The target is a DUF1080 domain-containing protein from Spirosomataceae.

Target sequence: MHGLLILGLFARFFFGFSNDPHPAQSDWIWLFDGTNTSQWISAKSTDFPKEGWSIENKTLVANKGGDKSKRGGDLVSRQKFRNFDLRFEFKLTPGANSGLKYFVKKYPDGAWLGCEYQIIDDQGNKDIAGDKDDKRRTAGLYELFAPSARKLKPIGQWNEGRIVVNGKHVEHWLNGVKVVEYERGDERFNAAKAQSKFKSVEDFGVMDEGFLLLQDHGDESAFRQIRIRELPPTP

Starting minibinder: MSREDRELNEEIEDLLAQLRRAVEAGDEEGIERILERLNRAFDEREDRDDSDEAEEFLSGIRDEIRVELQEFRRRRR

Predicted starting complex, target first:
């Protein structure tokens, strides 16, 4: 039968008609536009944290000056997201570790877990020293998939990150280059999870929708221009 | 590690032991109450000490909690 060819015609309808649409230009949800933090709450409470996160010159900053005495905790989005194009910019100080998680939920053990777009000083953070498989590098899927060739900016400069989710298909982008591509819940994903620190986490990364999270690992890091748009369902 | 941190770690270990017993007993309400106490103790422990040692300890306890909760769900099927 010509099912693949018929599917190719549906996929051509599906992907040659690619609807990545731009409902997006009229439909962006600004998760942080430089002043408004209303989409973000602390993982430890029901509100944006009183300390640990600040707004500096239209930039959302964790642990300014490296001050760990007043940590606000991870920031979690008020909404869950399903199919989306998420765009953000990030900047790190020397040695810093952070991350942006998606498909996040709170587990009964109190942890907020999900797939993570890693954000780390690849040269200066101690967590890199044991990272033989590059699964802890910036823009990778933390613990699961190493990023491919990257054009990472020097520490102190802004990088452009992007996460695209369309059903089970996920892409990580860094500075205009796609560096990770995977299918949530397929054999490759499940094998990677089984070899990772997430092996004991049921339903990790395979739920239909989840929260977003900006990680507070205690280091100074900065985010700006955080915006998301819904993508149409894949037929 | 301070005496207060050691006492808090001991409380966490005791709560995990209580969780195991509640799982064995099929005590769903007890499990929920114990998890709430564990989560508050985790928050307190993390607030006191953000060292790699503390993080590793808490991560290990969370793994054990997940195993216990999986066992509870399995028994109910």
């Amino acid at each position: 039968m010509h099912g693949l060819l018929i599917l190719g015609l549906f996929a051509r309808f599906f992907f040659g008609f690619s609807n990545d649409p731009h409902p997006a230009q009229s439909d962006w949800i600004w998760l942080f536009d430089g002043t408004n933090t209303s989409q973000w709450i602390s993982a430890k409470s029901t509100d944006f944290p009183k300390e640990g996160w600040s707004i500096e010159n239209k930039t959302l900053v964790a642990n300014k000056g490296g001050d760990k005495s007043k940590r606000g905790g991870d920031l979690v989005s008020r909404q869950k997201f399903r199919n989306f194009d998420l765009r953000f910019e990030f900047k790190l100080t020397p040695g810093a570790n952070s991350g942006l998680k998606y498909f996040v939920k709170k587990y009964p053990d109190g942890a907020w877990l999900g797939c993570e777009y890693q954000i780390i000083d690849d040269q200066g953070n101690k967590d890199i020293a044991g990272d033989k498989d590059d699964k802890r590098r910036t823009a990778g899927l933390y613990e699961l998939f190493a990023p491919s060739a990257r054009k990472l900016k020097p520490i102190g400069q802004w990088n452009e990150g992007r996460i695209v989710v369309n059903g089970k298909h996920v892409e990580h982008w860094l500075n205009g280059v796609k560096v990770v591509e995977y299918e949530r819940g397929d054999e490759r994903f499940n094998a990677a999870k089984a070899q990772s620190k997430f092996k004991s986490v049921e339903d990790f990364g395979v739920m239909d929708e989840g929260f977003l999270l900006l990680q507070d690992h205690g280091d100074e890091s900065a985010f700006r221009q955080i915006r998301i748009r819904e993508l149409p369902p894949t037929p | 590690m301070s005496r207060e941190d050691r006492e808090l770690n001991e409380e966490i270990e005791d709560l995990l032991a209580q969780l195991r017993r509640a799982v064995e007993a099929g005590d769903e309400e007890g499990i929920e109450r114990i998890l709430e106490r564990l989560n508050r103790a985790f928050d307190e422990r993390e607030d006191r000490d953000d060292s790699d040692e503390a993080e590793e300890f808490l991560s290990g306890i969370r793994d054990e909690i997940r195993v216990e909760l999986q066992e509870f769900r399995r028994r109910r099927r």

All structures and outcomes here are computed predictions, and none has been tested by experiment.

D50N/R62K/R73K leaves the binder weaker in prediction. In the starting design, the binder's Asp50, Arg62 and Arg73 form salt bridges with the target's Arg71, Asp109 and Glu202, respectively. Asparagine removes the first charge, while the lysines keep theirs but lack arginine's broad hydrogen-bonding group. The variant has no reliable bound structure, so the loss cannot be traced to one swap. The start remains the working design.

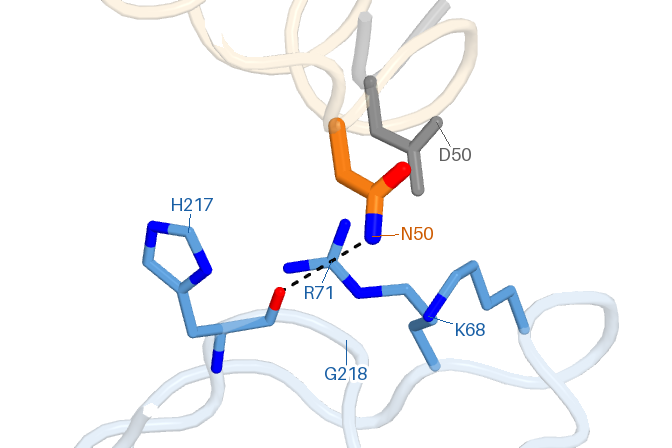
D50N near the target's Lys68, Arg71 and His217, with the old side chain gray, the new one orange and target residues blue. Only one of the repeated predictions is pictured each time, with dashes for its possible hydrogen bonds; the text goes by what most predictions agree on, which may be fewer bonds.

The likely effect of N39A/I65V/R73Q is that binding gets neither stronger nor weaker. On the binder's second helix, Ala39 cannot make asparagine's hydrogen bond to the target's Gly110 backbone. On the third, Val65 only grazes the target's Asp109, and Gln73 lets go of its Glu202. The binder also loses Asp52's salt bridge to target Lys126 and Arg66's packing on Asp109. The contacts do not explain why so much is tolerated, and the swaps are not kept.

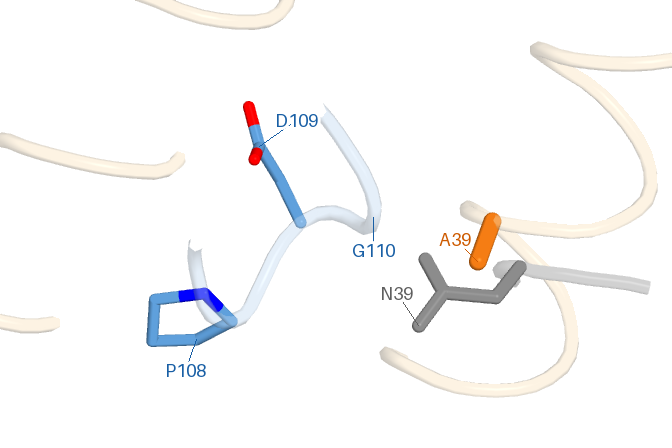
N39A beside the target's Pro108, Asp109 and Gly110.

With D52A/D63N/R66W, the binder is predicted to grip the target far worse, and it is set aside. Before the swaps, the binder's Asp52 pairs with target Lys126, and Asp63 hydrogen-bonds to target Ser200. Binder Arg66 forms a salt bridge with the target's Asp109 while lying against its Ser200 and Val201. Three charges disappear from the third helix and a rigid ring replaces a flexible chain, which may be why no dependable complex emerges.

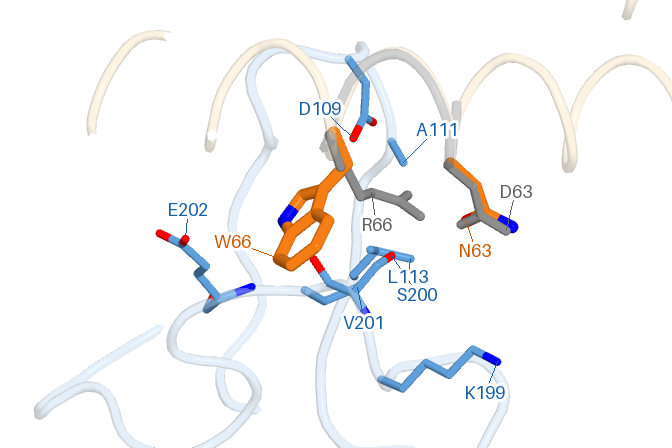
R66W and D63N, laid onto the earlier pose, near the target's Asp109, Ser200 and Val201.

With L35E/R62V/R73A, the predicted affinity falls sharply. The binder's Leu35 had rested on the target's Pro108, and glutamate puts a negative charge near that nonpolar ring and the acidic Asp109. Val62 cannot reproduce arginine's salt bridge and backbone hydrogen bond to Asp109, and Ala73 cannot pair with target Glu202. The binding mode becomes uncertain. Since an earlier design tolerates losing Arg73, the other two swaps are the likelier causes.

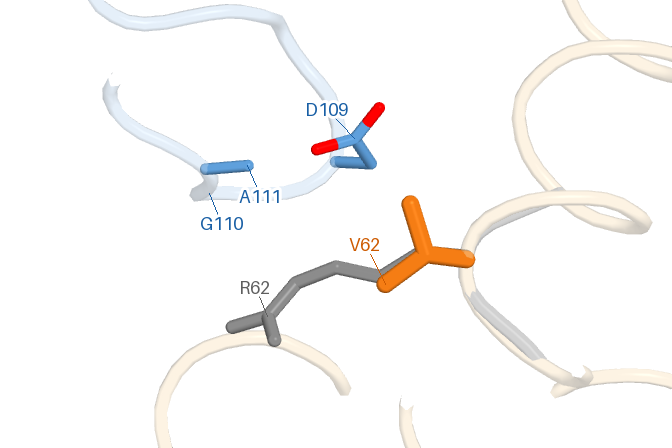
R62V, laid onto the earlier pose, beside the target's Asp109, Gly110 and Ala111.

For L35I/R66I/L69M, the computed call is much worse. The binder's Leu35 and Leu69 both pack against the target's Pro108, and their replacements stay hydrophobic but change shape. Ile66 gives up the charge that matched target Asp109. With no convincing placement for this variant, either altered packing or the missing salt bridge could be responsible. The working design is unchanged.

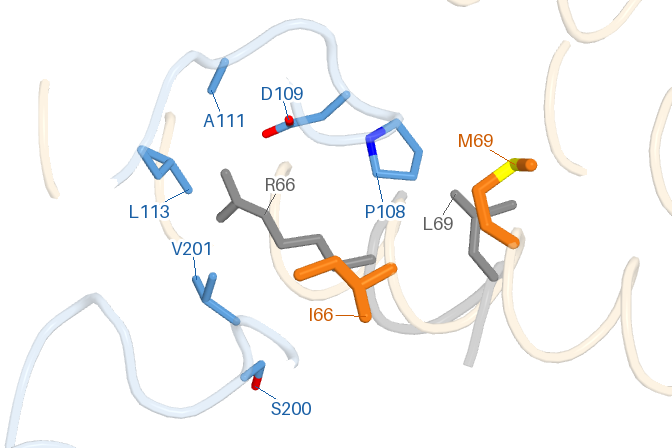
R66I and L69M near the target's Pro108, Asp109, Ser200 and Val201.

D52P/Q70I/R73N leaves a much weaker binder in the model. Proline removes binder Asp52's charge from opposite the target's Lys126 and constrains the backbone early in the third helix. Ile70 has no amide to hydrogen-bond to the target's Ser200 backbone as glutamine did, and Asn73 cannot form a salt bridge with target Glu202. These polar losses may add up, though the complex is too uncertain to show it.

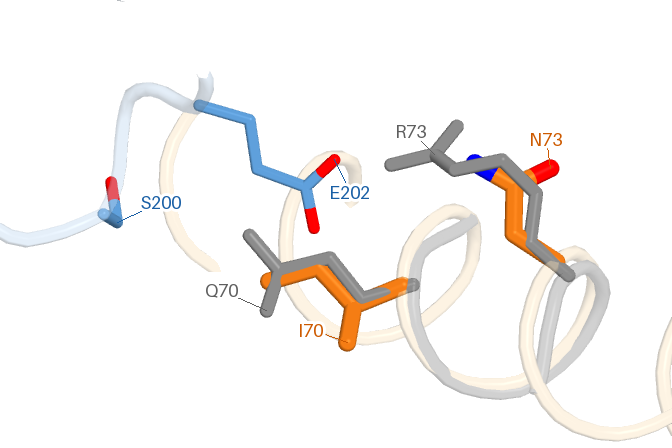
Q70I and R73N, laid onto the earlier pose, near the target's Ser200 and Glu202.

The likely effect of E13N/E68A/Q70N is that binding gets stronger. Binder positions 13 and 68 make no lasting contact before or after. Asn70, one methylene shorter than glutamine, keeps the hydrogen bond to the target's Ser200 backbone and now also packs against its Glu202. That closer fit is a plausible source of the gain, although removing two negative charges could also contribute. This becomes the working design.

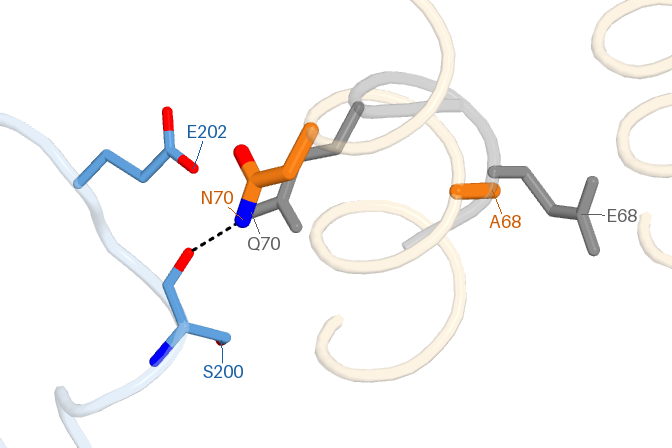
Q70N and E68A, with the target's Ser200 and Glu202.

With E11Q/D50W/L58I, the modelled binder grips the target better. Binder positions 11 and 58 stay clear of the target. In the loop before the third helix, Trp50 trades aspartate's salt bridge with target Arg71 for packing on the same residue, and a broad aromatic ring generally suits arginine's flat, charged end. Elsewhere, binder Arg62 gains packing on target Ala111, while binder Asn39 releases the target's Gly110 backbone and bonds to that of Pro108. All three swaps enter the working design.

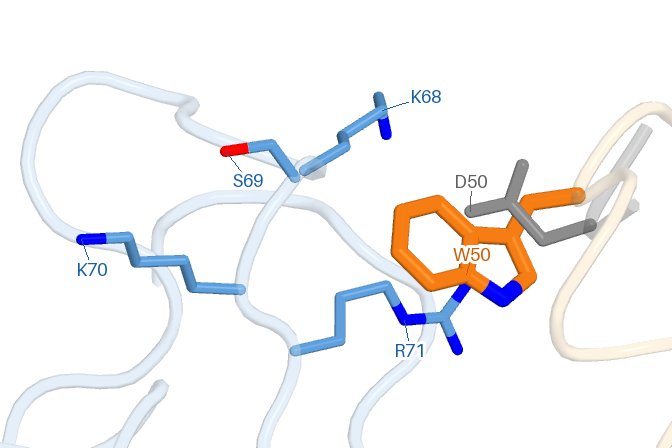
D50W beside the target's Lys68, Ser69, Lys70 and Arg71.

With W50D/D63S/N70Q, the expected affinity falls steeply. The restored Asp50 pairs with the target's Lys68 in place of tryptophan's packing on Arg71. The binder's Ser63 and Gln70 both keep hydrogen bonds to target Ser200, but Gln70 no longer packs on target Glu202, and binder Asn39 loses its bond to Pro108. The result supports the value of Trp50 and Asn70 without separating them from the change at 63. Both stay in the working design.

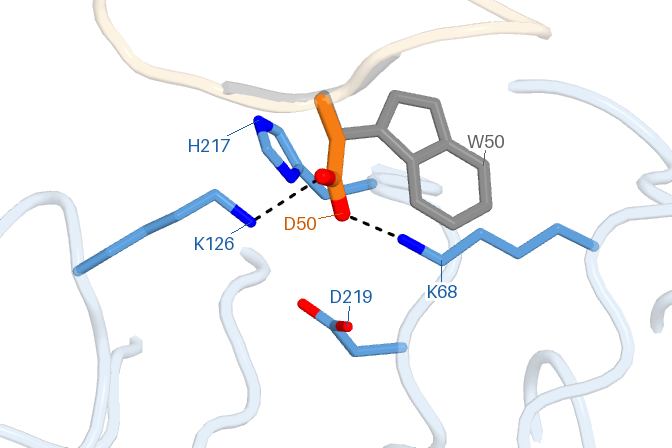
W50D, with the old binder laid onto the new pose, near the target's Lys68, Lys126, His217 and Asp219.

For F42L/R66N/R77K, the predicted call is far worse. Binder position 42 only brushes the target's Asp109 with either side chain, and the terminal Lys77 loses a faint contact with target Glu202. Asn66 still hydrogen-bonds to Asp109 and packs on it and on target Ser200, but gives up the salt bridge and the reach to Val201. Binder Asn39 regains its bond to target Gly110, yet the design is dropped. A short, neutral amide seems a poor substitute for Arg66.

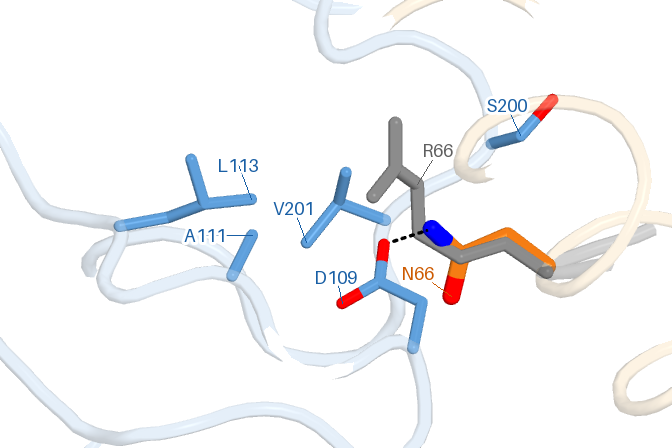
R66N among the target's Asp109, Ser200 and Val201.

W50Y/E55F/R66K leaves the binder much weaker by prediction. Tyr50 offers the target's Arg71 a smaller ring, and Phe55 cannot make the hydrogen bond that binder Glu55 makes to target His217. Lys66 keeps a positive charge for target Asp109, with a different tip. No trustworthy complex results, so this design cannot show whether tyrosine or lysine would be tolerated alone.

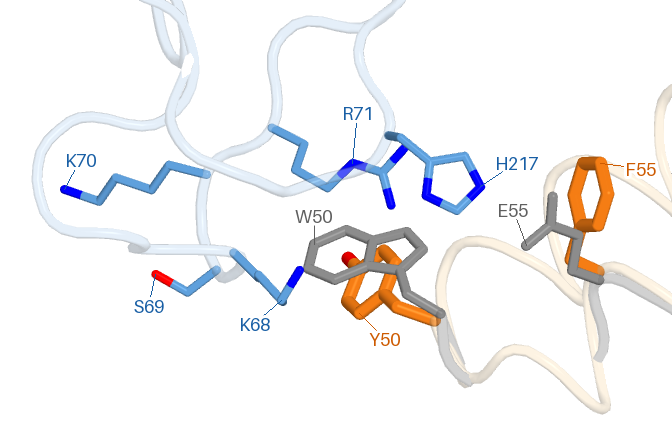
W50Y and E55F, laid onto the earlier pose, near the target's Arg71 and His217.

The likely effect of N39Y/D52W/R62V is that binding gets far weaker. A bulky tyrosine replaces the binder asparagine bonded to the target's Pro108 backbone, and Trp52 removes the charge partner of target Lys126. Val62 is too short and nonpolar to replace arginine's hold on the target's Asp109 and Ala111. Both designs containing R62V lack a settled pose, which suggests Arg62 matters, though each carries other disruptive swaps.

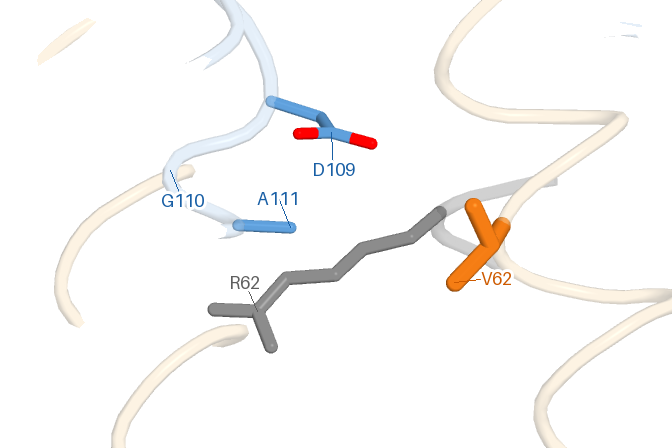
R62V next to the target's Asp109, Gly110 and Ala111.

With R66G/R73Y/R74H, the binder is expected to grip the target much worse. Glycine removes the whole side chain that spanned the target's Asp109 and Val201, and it tends to loosen a helix. Tyr73 gives up the salt bridge to target Glu202, while binder Arg74 had no stable contact to lose. The model cannot place this variant with confidence, and the loss of Arg66 is again a leading suspect.

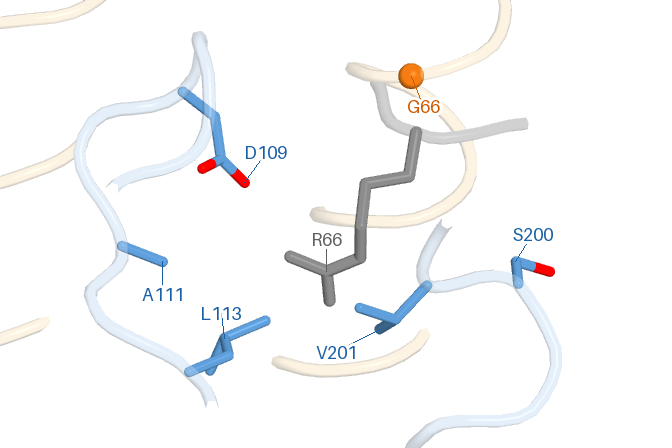
R66G near the target's Asp109, Ser200 and Val201.

With L35V/V67A/R77K, the computed affinity falls a long way. The binder's Leu35, by now only lightly touching target Pro108, becomes a valine that packs on Asp109. Ala67 and Lys77 lose marginal contacts with the target's Ser200 and Glu202. The wider changes may matter more, as binder Asn39 loses its bond to Pro108 and both Arg62 and Arg66 stop packing on Asp109. Small swaps appear able to unseat the binder from this target loop.

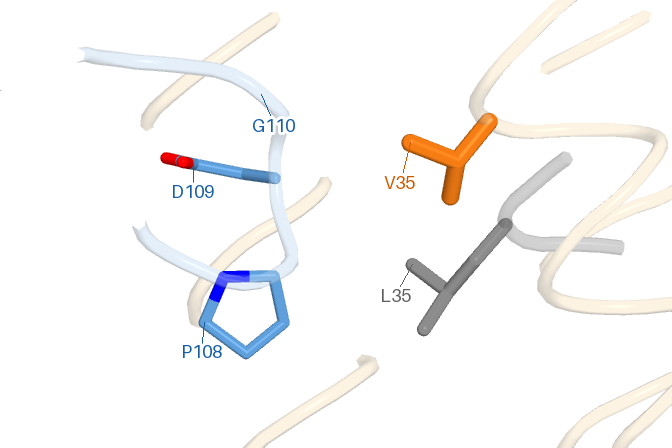
L35V beside the target's Pro108, Asp109 and Gly110.

For L35F/I65H/L69V, the modelled call is much worse. All three binder positions face the target's Pro108 and Asp109. Phenylalanine adds bulk at 35, histidine puts a polar ring where Ile65 packed on Asp109, and valine shortens the chain that rested on Pro108. The bound arrangement is unresolved, but the result fits a need for closely matched aliphatic shapes here. The working design keeps its originals.

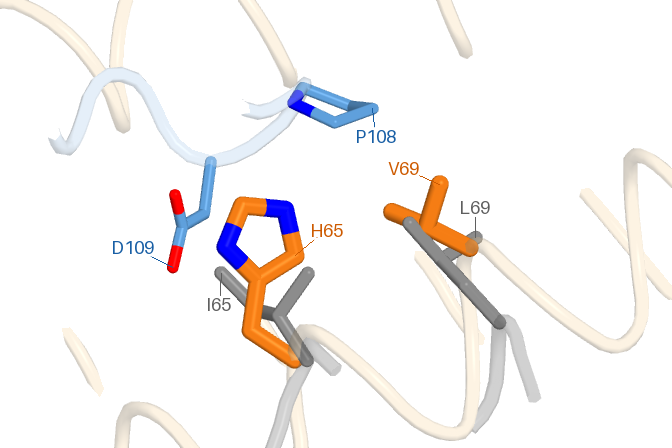
I65H and L69V beside the target's Pro108 and Asp109.

D5S/F42L/S59D leaves a stronger binder in prediction. The binder's Ser5 is away from the interface, and Leu42 grazes target Asp109 just as phenylalanine did. Asp59 brings a negative charge near the target's Lys197, though they hardly meet. Binder Arg74 gains a salt bridge with target Glu202, while Arg66 stops packing on Asp109 but keeps its salt bridge there. Better charge matching may explain the gain, and F42L now looks an unlikely sole cause of the earlier loss with R66N. This is the new working design.

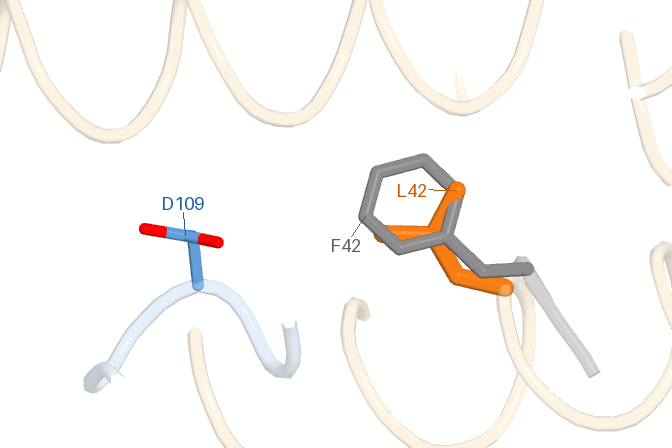
F42L beside the target's Asp109.

The likely effect of L38M/D47E/R77Q is no real change in binding. Binder positions 38 and 77 have no lasting target contact on either side of the swap. On the second helix, the longer Glu47 only skims the target's Lys44, where aspartate made a salt bridge. Binder Arg73, unpaired in the working design, recovers its salt bridge with target Glu202, which may offset the loss. The swaps are not carried forward.

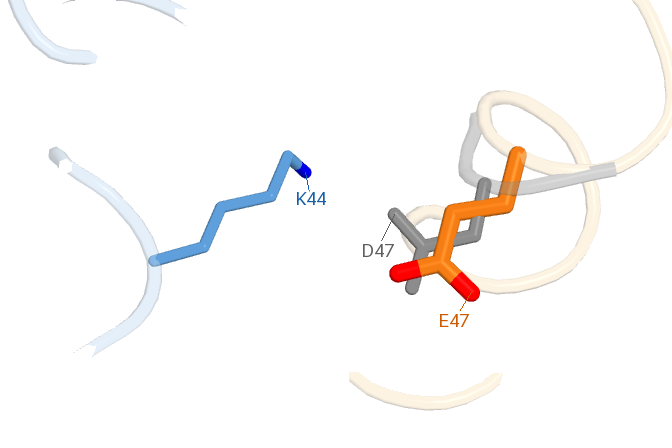
D47E beside the target's Lys44.

With E29A/R75A/R77Q, the binder is predicted to grip the target about the same. None of these binder positions holds the target before or after, and Arg73 again pairs with target Glu202. These side chains seem to contribute little to the interface, and the working design stands.

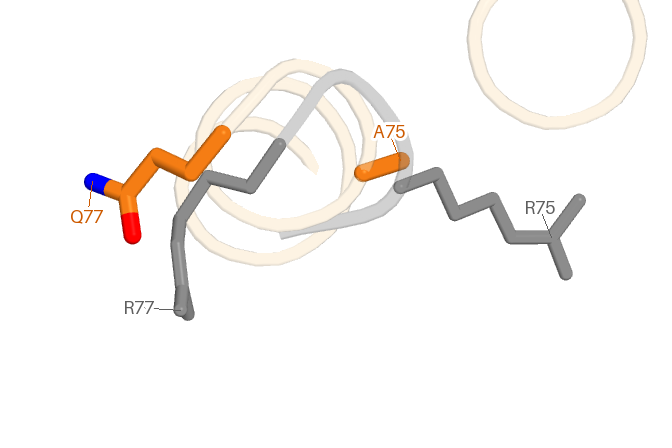
R77Q and R75A, with no target residue close enough to be drawn.

The best design overall is the one reached with D5S/F42L/S59D, carrying D5S/E11Q/E13N/F42L/D50W/L58I/S59D/E68A/Q70N relative to the start. It is predicted to bind far better than the starting design, with a confidently modelled interface.

Final binder: MSRESRELNEQINDLLAQLRRAVEAGDEEGIERILERLNRALDEREDRDWSDEAEEFIDGIRDEIRVALNEFRRRRR

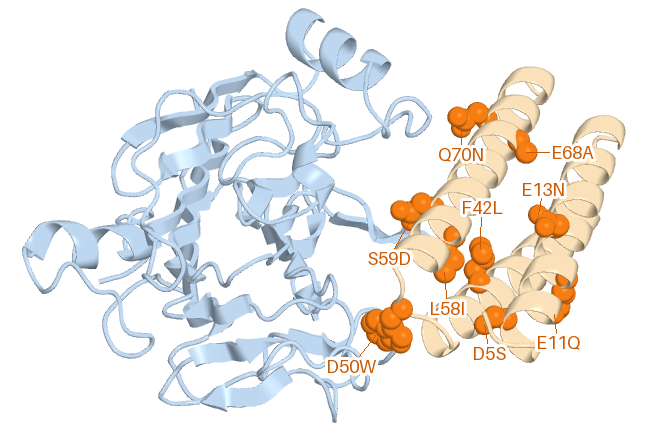
The final complex, with the target pale blue, the binder pale orange and side chains that differ from the start as orange spheres.

The predictions favor a third helix that spans the target's Pro108 to Ala111 stretch and its Ser200 to Glu202 loop. Binder Arg62 and Arg66 appear central, with long, positive side chains that engage target Asp109 and reach Ala111 and Val201. Around the target's Pro108 and Asp109, the preferred binder residues are aliphatic Leu35, Ile65 and Leu69, with Asn39 bonding to the backbone. Target Ser200 takes hydrogen bonds from binder Asp63, Arg66 and the short amide of Asn70, and target Glu202 can pair with an arginine at 73 or 74.

Further along, the predictions favor binder Trp50 against target Arg71, and acidic residues facing the target's other basic groups: Glu46 and Asp47 at Lys44, Asp52 at Lys126 and Glu55 at His217. They argue against replacing Arg62 or Arg66, reshaping the packing around Pro108, reverting Trp50 and Asn70, or putting proline or glycine in the third helix. Because every swap is tested in a group, these preferences are inferences about individual positions.